# Design review: a minibinder against a cupin type-1 domain-containing protein

The target is a cupin type-1 domain-containing protein from Actinomycetes, or possibly one domain of it.

Target sequence: MTFISDVTDGFTLGPGEGRPIGHQVNLKVGQEHTPNLLAVECEFAPGFDVGAHSHSTHEEIFYVLEGEVEFFAFQPKVITSEPGSWTQWESKTGQKVTRATPGTVLYVPKGTPHGFRNPGDVKMRFLLVGTPAGHENYQQEIADLLASPPKDEEDLRRAVEEIRRRNHTEQLTPAVRAPSDM

Starting binder sequence: RRRRRRDDDDEDAEEAMRMVAYLMVDFVKAMGINRRQRRELMRILREAFEDGLSEEEIARRLRRFFRENGFDERDANEFIAAVLRIVAYVRNR

Predicted complex (target, then binder):
């Protein structure tokens, strides 16, 4: 009889350690370690708005570490497409966008519309955990595209749309990236 | 005191245009900007960046473009704010 066998050792990462993805994401645990868990630390400048979107293949939690975050995770009564319009959305049960501070958690079920932006004047920072692993590939593909974009604007648009399709992500309102993320 | 070189302004303009191109990916769809309007908007921005126009002047040109093309003022202001953040970033690093 074996009490512990055939297990994989874990590891510790110190502050700031991990694998960078672009300028704003630091991968802690992902598909290169396990199929089951994603953990990334993210930071975004004032004015960043990821846009309202959904992921059909994973669920997430956010844990706010620094700054303020406006976020939501619900099916809105009315979907609008204008930039920033999701900040006025409301669910059928009266949920509204939350202005969150450090220690706040957002839970995003699989397929649920969600989004976040930095409404403040300092960086916002959070831990994002997801299951299964693999969403970091979307982040990596976008970062790679931004580092070496096609010259033609229409080709860029098509590339972004294809990356989103491959990664099971539906964009509902515009993403507005902070300059430092580009 | 040292004057900025023209090459530095051209580099800033190219960087700003790259960032604006990415911003446009979602805005075009959300606002219903057609192909002709897209090209004109990018040309207006490139000229403004290359000429080193102030944030105020850039905003004025963009508001005029959106007004002349019948776009909602609130949506136009969101795009303009995003562009001005790009301009400030590029000029201050």
């Amino acid at each position: 009889m074996t009490f512990i066998s055939d297990v994989t050792d874990g590891f510790t990462l110190g502050p700031g350690e991990g694998r960078p993805i672009g300028h704003q994401v630091n991968l802690k645990v992902g598909q290169e370690h396990t199929p089951n868990l994603l953990a990334v630390e993210c930071e975004f400048a004032p004015g960043f708005d990821v846009g309202a979107h959904s992921h059909s293949t994973h669920e997430e939690i956010f844990y706010v570490l620094e700054g303020e975050v406006e976020f939501f995770a619900f099916q809105p009564k009315v979907i609008t497409s204008e930039p920033g319009s999701w900040t006025q959305w409301e669910s059928k049960t009266g949920q509204k966008v939350t202005r969150a501070t450090p220690g706040t958690v957002l839970y995003v079920p699989k397929g649920t519309p969600h989004g976040f932006r930095n409404p403040g004047d300092v960086k916002m920072r959070f831990l994002l955990v997801g299951t299964p692993a693999g969403h970091e590939n979307y982040q990596q593909e976008i970062a790679d595209l931004l580092a070496s974009p096609p010259k033609d604007e229409e080709d860029l648009r098509r590339a972004v749309e294809e990356i989103r399709r491959r990664n099971h992500t539906e964009q509902l309102t515009p993403a507005v990236r902070a300059p430092s993320d580009m | 005191r040292r004057r900025r070189r023209r090459d530095d302004d051209d580099e800033d303009a190219e960087e700003a245009m790259r960032m604006v191109a990415y911003l446009m990916v979602d805005f075009v769809k959300a606002m219903g900007i057609n192909r002709r309007q897209r090209r004109e908007l990018m040309r207006i921005l490139r000229e403004a960046f290359e000429d080193g126009l102030s944030e105020e002047e850039i905003a004025r040109r963009l508001r005029r473009f959106f007004r002349e093309n019948g776009f909602d003022e609130r949506d136009a202001n969101e795009f303009i704010a995003a562009v001005l953040r790009i301009v400030a970033y590029v000029r201050n690093r």

No measurements enter this review; every structure and every effect on binding is a prediction.

## Helix 1 and the target's C-terminal region

Probably, M19K/V28S leaves the binder holding the target more tightly than the starting design does. Both positions lie in the binder's helix 1. M19 packs against P179 and M182 at the end of the target chain. K19 keeps the contact with M182 and adds hydrogen bonds to the backbone of both residues. Lysine plausibly suits this spot because its carbon chain can pack much as methionine does while its amino group reaches backbone oxygens.

V28 only grazes the target's E153, and S28 has no lasting contact. Elsewhere, the binder's R35 gains the target's E154, while its V25 loses the target's L156 and its D75 loses the target's E82 and P83. The new hydrogen bonds are the most visible explanation, but the two substitutions are not tested apart. Both are carried forward.

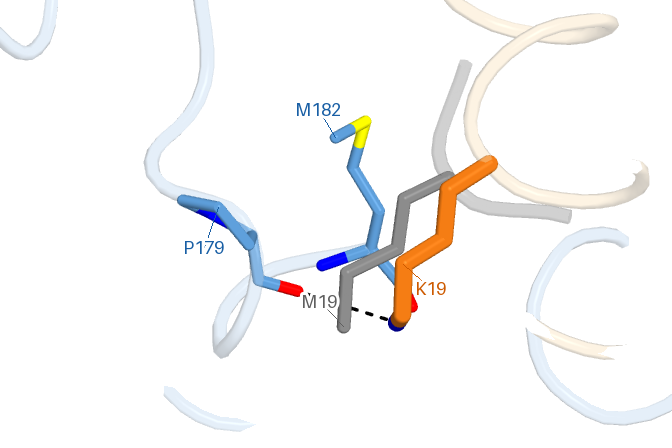
M19K beside the target's P179 and M182, with the old side chain in gray, the new one in orange and target residues in blue. Throughout, dashed lines are the polar contacts of just the one model drawn; the description keeps to bonds found in a majority of the models.

Introducing Y22F/D26E sharply decreases the predicted affinity relative to the best design so far. These positions are one turn apart in helix 1. Y22 lies against the target's L146, V160, R177 and M182 and hydrogen-bonds to R177. D26 forms a salt bridge with the target's R164, touches P174 and hydrogen-bonds to the backbone of A175.

Phenylalanine removes a hydroxyl, and glutamate moves the acid one carbon farther out. These are small chemical changes, yet the mutant has no reliable placement on the target, so there are no new contacts to explain the loss or assign it to either substitution. The pair is dropped.

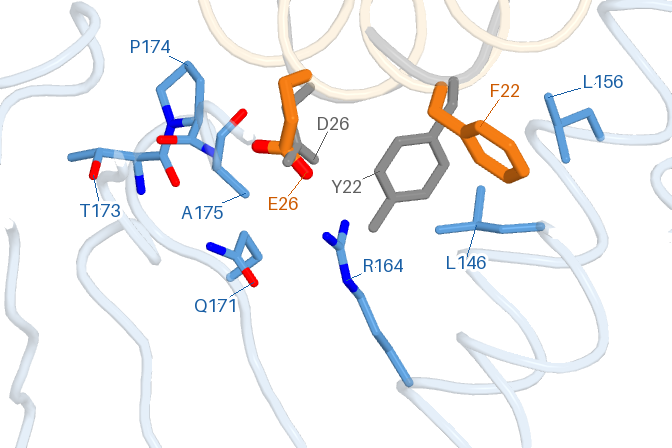
Y22F/D26E overlaid on the earlier design's pose, near the target's L146, L156, R164, P174 and A175.

The interface of F27E/A30D is likely far worse than that of the best design so far. Farther along helix 1, F27 rests on the target's P83, P174 and V176, and A30 also sits against P174. The mutant cannot be positioned with confidence. A reasonable inference is that two carboxylates fit poorly on this nonpolar loop surface, where they would give up water without gaining a charged partner, and that the ring's packing is missed. Their separate costs are unknown, and neither is kept.

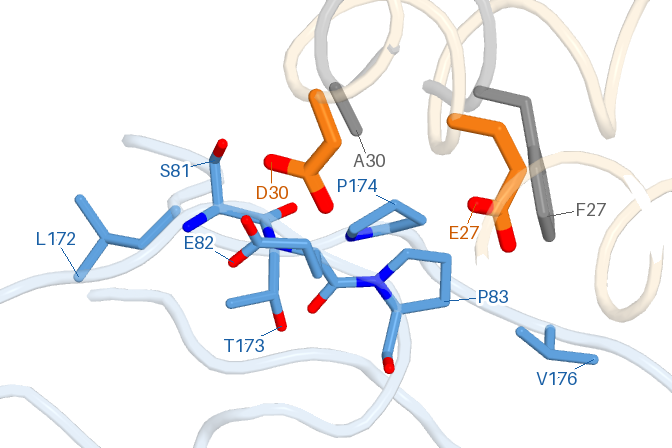
F27E/A30D overlaid on the earlier design's pose, with the target's S81, E82, P83, P174 and V176.

## Helix 4 and the contacts around P83 and R164

With E78R, the result is a binder predicted to bind the target better. In the best design so far, E78 in helix 4 has no persistent contact, whereas R78 lies against the target's P83. The binder's A21 and R38 also pick up contacts with the target's E153.

Arginine's long side chain may simply reach the proline more easily. The charge reversal could also help, since the target's E82 is next door and the binder already has an acid, D75, in this area, although no salt bridge appears. E78R is carried forward.

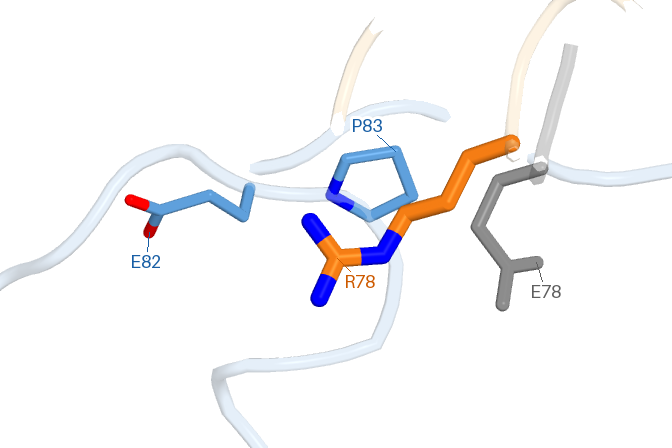
E78R beside the target's E82 and P83.

D26E/R85K probably makes the binder grip the target more tightly. In helix 1, E26 preserves both polar interactions of D26, the salt bridge to the target's R164 and the hydrogen bond to the A175 backbone, while its packing shifts from P174 to A175. In helix 4, R85 only brushes the target's V176 and P179, and K85 brushes just P179.

The packing along the target's helix also changes. The binder's M24 gains E153 and its V25 regains L156, while its Y22 loses V160 and its R38 stops packing against E153. The longer acid may let helix 1 settle differently without breaking its polar links, though this mutant alone cannot separate the two substitutions. It does show that glutamate can be accommodated at position 26, despite the result for Y22F/D26E. Both substitutions are carried forward.

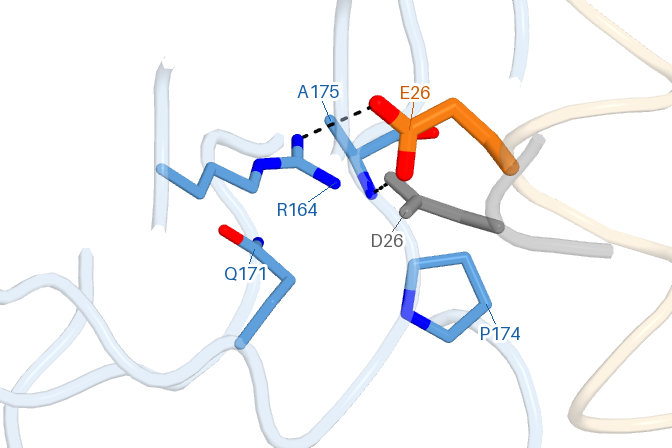
D26E with the target's R164, Q171, P174 and A175.

## The surface facing E153 and the edges of the site

Introducing A21L decreases the binder's predicted affinity. A21, in helix 1, sits against the target's E153. L21 keeps that contact and reaches the target's K151 too, but the binder's M24 and M42 both lose their contacts with E153. The larger side chain seems to displace its neighbours from this residue, and it brings a nonpolar group between two charged ones. Alanine stays.

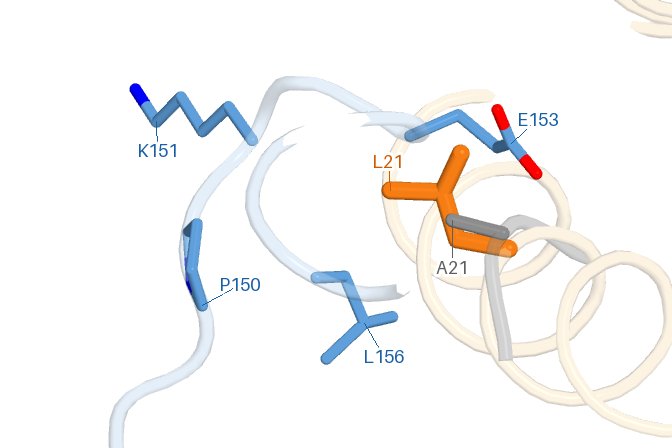
A21L among the target's P150, K151, E153 and L156.

For A21L/M31L, the interface is likely far worse than that of the best design so far. L21 again meets the target's K151 and E153. M31, also in helix 1, has no stable contact, and L31 only skims the target's P83. The binder's Y22 gains the target's L156, but its M42 loses E153 and its R78 loses P83.

The predicted drop is larger than with A21L alone, so M31L appears to add a cost, at least in this combination. A branched leucine might disturb the binder's own packing or the way helix 4 approaches the P83 loop. Neither substitution is retained.

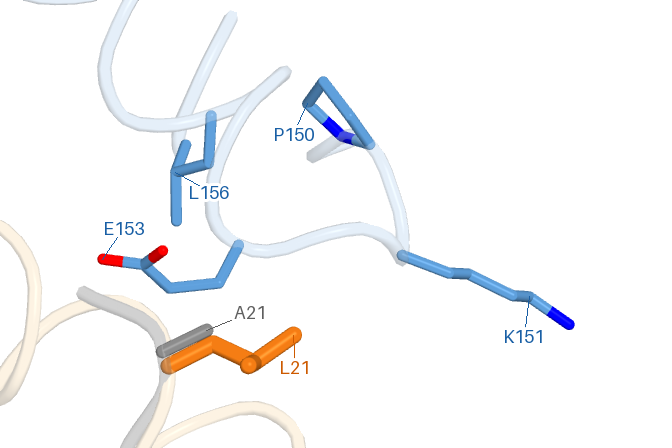
A21L in the A21L/M31L mutant, with the target's P150, K151, E153 and L156.

The Q37E/D75V mutant comes down to this: it is expected to bind the target much worse. Q37 in helix 2 makes no regular contact, and D75 in helix 4 is only just within reach of the target's E82. No dependable bound arrangement emerges for the mutant, and such sparse contacts do not explain so large an effect. Q37E adds negative charge to a helix that faces the target's E153 and E154, and D75V might unsettle the binder's helix 4, but both ideas are conjecture. The pair is discarded.

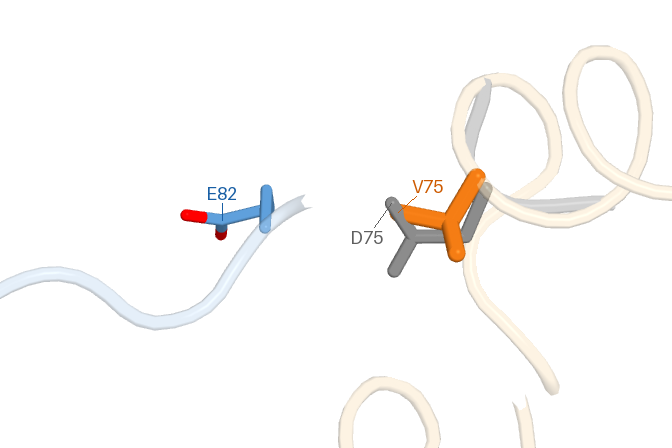
D75V overlaid on the earlier design's pose, beside the target's E82.

## The aromatic site beside L146

Probably, A16I/Y22F leaves the binder holding the target about as tightly as the best design so far. Position 16 in helix 1 stays clear of the target as either alanine or isoleucine. Y22 at this stage touches the target's L146, R177 and M182 and hydrogen-bonds to R177. F22 gives up R177, keeps L146 and M182, and adds L145, P149 and L156. The binder's E26 also gains the target's P174. Extra nonpolar packing appears to offset the lost hydrogen bond, and the mutant is not adopted.

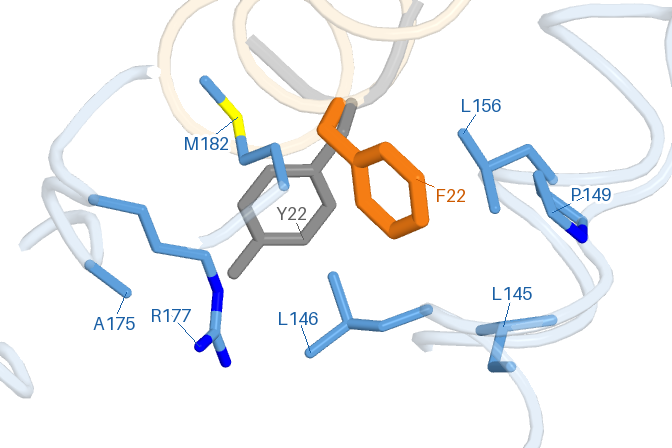
Y22F in the A16I/Y22F mutant, with the target's L145, L146, P149, L156, R177 and M182.

Introducing D10A/Y22F leaves the predicted affinity essentially unchanged. Position 10, early in helix 1, does not engage the target with either side chain. F22 again trades the target's R177 for nonpolar neighbours, here P149 and L156 in addition to L146 and M182. The binder's R35 comes close to the target's R158, a pairing of like charges that carries no evident net penalty. The best design so far stands.

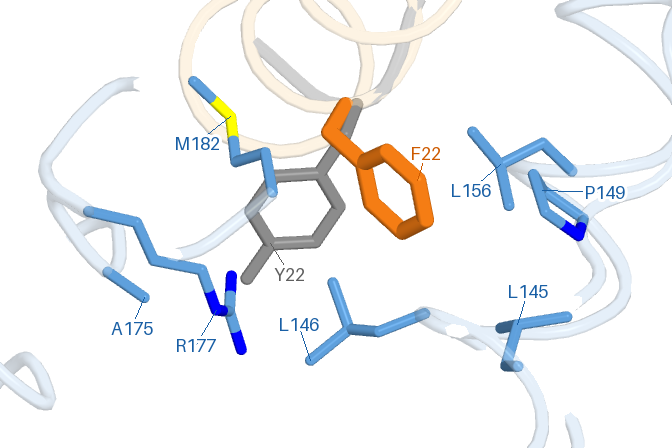
Y22F in the D10A/Y22F mutant, near the target's L146, P149, L156, R177 and M182.

Y22W/M42V likely forms a much poorer interface than the best design so far. It alters both the ring that lies against the target's L146, R177 and M182 and the helix 2 methionine that touches the target's E153. The mutant's position on the target is too uncertain for its contacts to be read. Tryptophan may be too bulky for a site that accepts a single ring, while valine is shorter than methionine and less favorable in a helix. Either could be responsible, and both are left out.

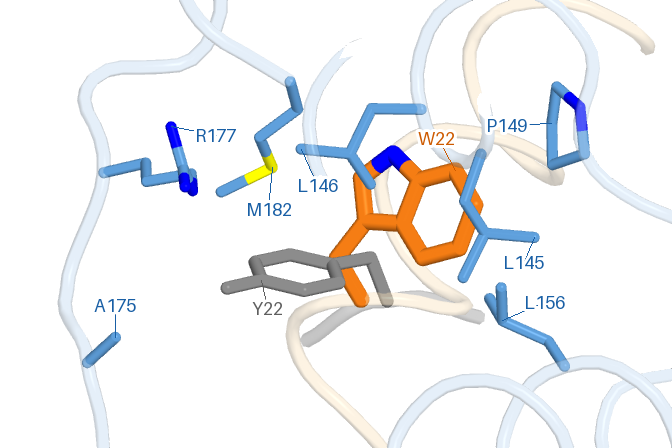
Y22W overlaid on the earlier design's pose, with the target's L145, L146, P149, L156, R177 and M182.

Taken alone, Y22F gives a mutant predicted to bind about the same. F22 again loses the hydrogen bond to the target's R177 and nestles among L145, L146, P149, L156 and M182. The binder's R78 loses the target's P83 with no clear overall cost.

This isolates the exchange and suggests that the hydroxyl is dispensable here. The mutant also contains both F22 and E26, the pair that fared so badly earlier. That result therefore reflects either the earlier background, with E78 and R85, or uncertainty in the prediction. Y22 stays.

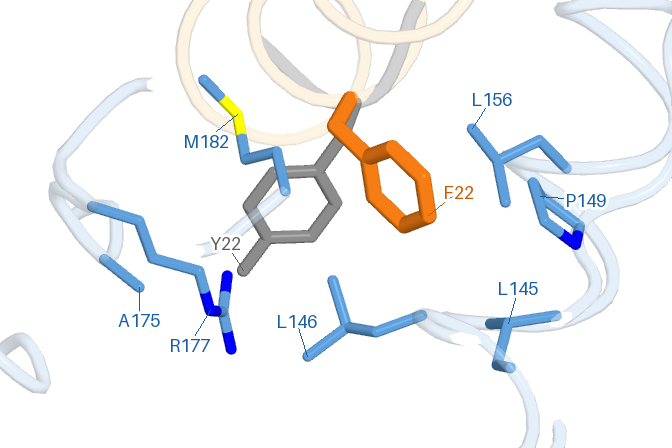
Y22F with the target's L145, L146, P149, L156, R177 and M182.

## Helix 4 near P179 and the binder's outer surface

K85R probably leaves the binder's hold on the target about as tight as before. It restores the starting residue in helix 4, and both long, positive side chains make only glancing contact with the target's P179. Since undoing R85K makes little difference, the predicted gain from D26E/R85K most likely belongs to D26E. K85 is retained.

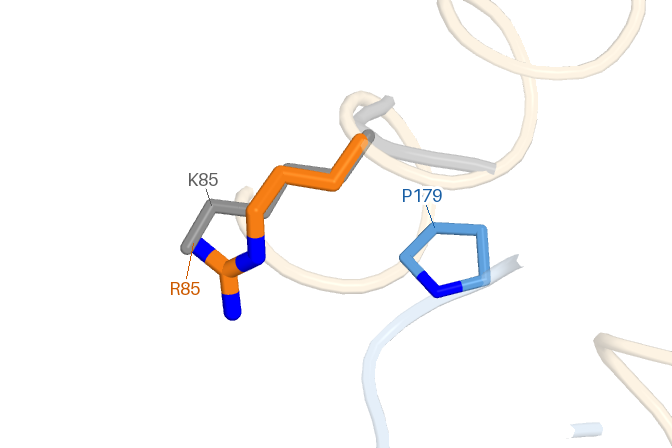
K85R beside the target's P179.

Introducing D51N/K85R has no clear effect on the predicted affinity. Position 51 in helix 2 has no sustained contact as either acid or amide, and R85 again just grazes the target's P179. Given the result for K85R alone, removing the charge at position 51 seems to matter little. Neither substitution is carried forward.

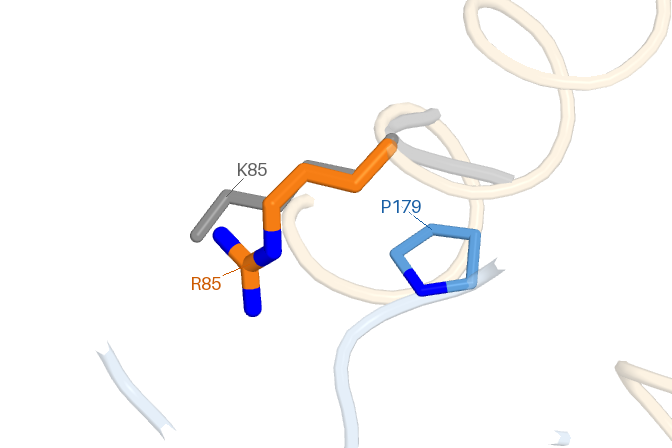
K85R in the D51N/K85R mutant, beside the target's P179.

The interface of D72N is likely on a par with that of the best design so far. This binder loop position stays away from the target before and after the change. Asparagine keeps roughly the shape of aspartate, and the lost charge has no target partner. D72 stays.

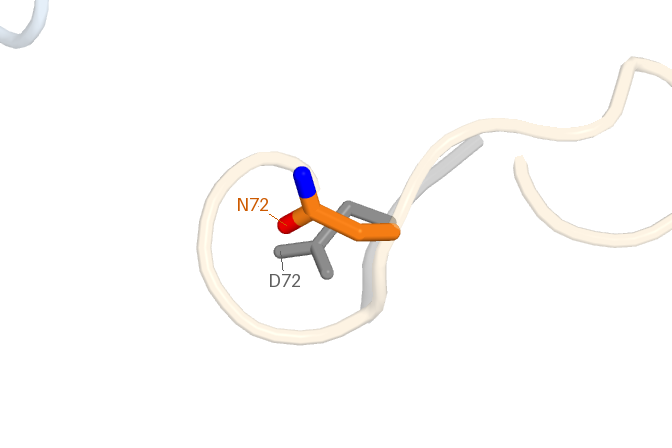
D72N, with no target residue close enough to be drawn.

## The resulting complex

The best design overall carries M19K/D26E/V28S/E78R/R85K. Its interface is confidently modelled, and it is predicted to bind far better than the starting design.

Best binder sequence: RRRRRRDDDDEDAEEAMRKVAYLMVEFSKAMGINRRQRRELMRILREAFEDGLSEEEIARRLRRFFRENGFDERDANRFIAAVLKIVAYVRNR

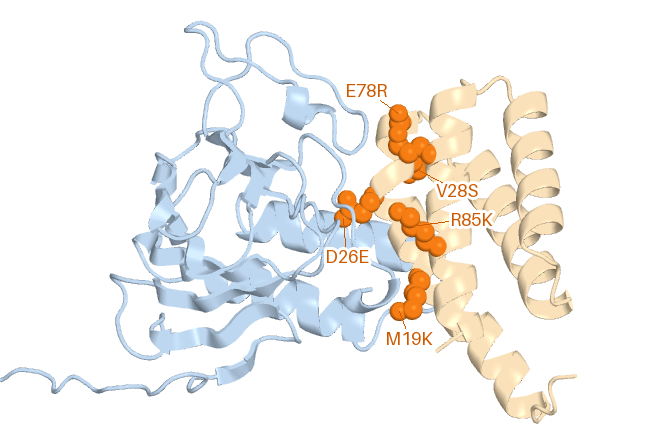
The whole complex, with the target in pale blue, the binder in pale orange and side chains that differ from the start as orange spheres.

## What the target wants from a binder

The predictions favor an interface carried mainly by the binder's helix 1. They favor lysine at position 19, hydrogen-bonding to the backbone of the target's P179 and M182, and a small residue at 21, facing the target's E153. Position 22 takes tyrosine or phenylalanine against the target's L146 and M182. Position 26 appears best as glutamate, linking the target's R164 and A175. Nonpolar side chains at 25, 27 and 30 complete this face: V25 covers the target's L156, R157 and V160, F27 covers P83, P174 and V176, and A30 covers S81 and P174.

On the flanks, the predictions favor arginine over glutamate at binder position 78, near the target's E82 and P83. The model also shows the binder's R38 forming salt bridges with the target's E153 and E154, and its I86 and Y89 resting on the target's P179, though none of these three is varied. Position 85 accepts lysine or arginine, and the substitutions tried at 10, 16, 51 and 72 make little predicted difference.

The predictions argue against leucine at position 21, especially together with M31L, and against a pair of acids at 27 and 30. Y22W/M42V and Q37E/D75V are also best avoided, although the responsible substitution in each pair is unknown.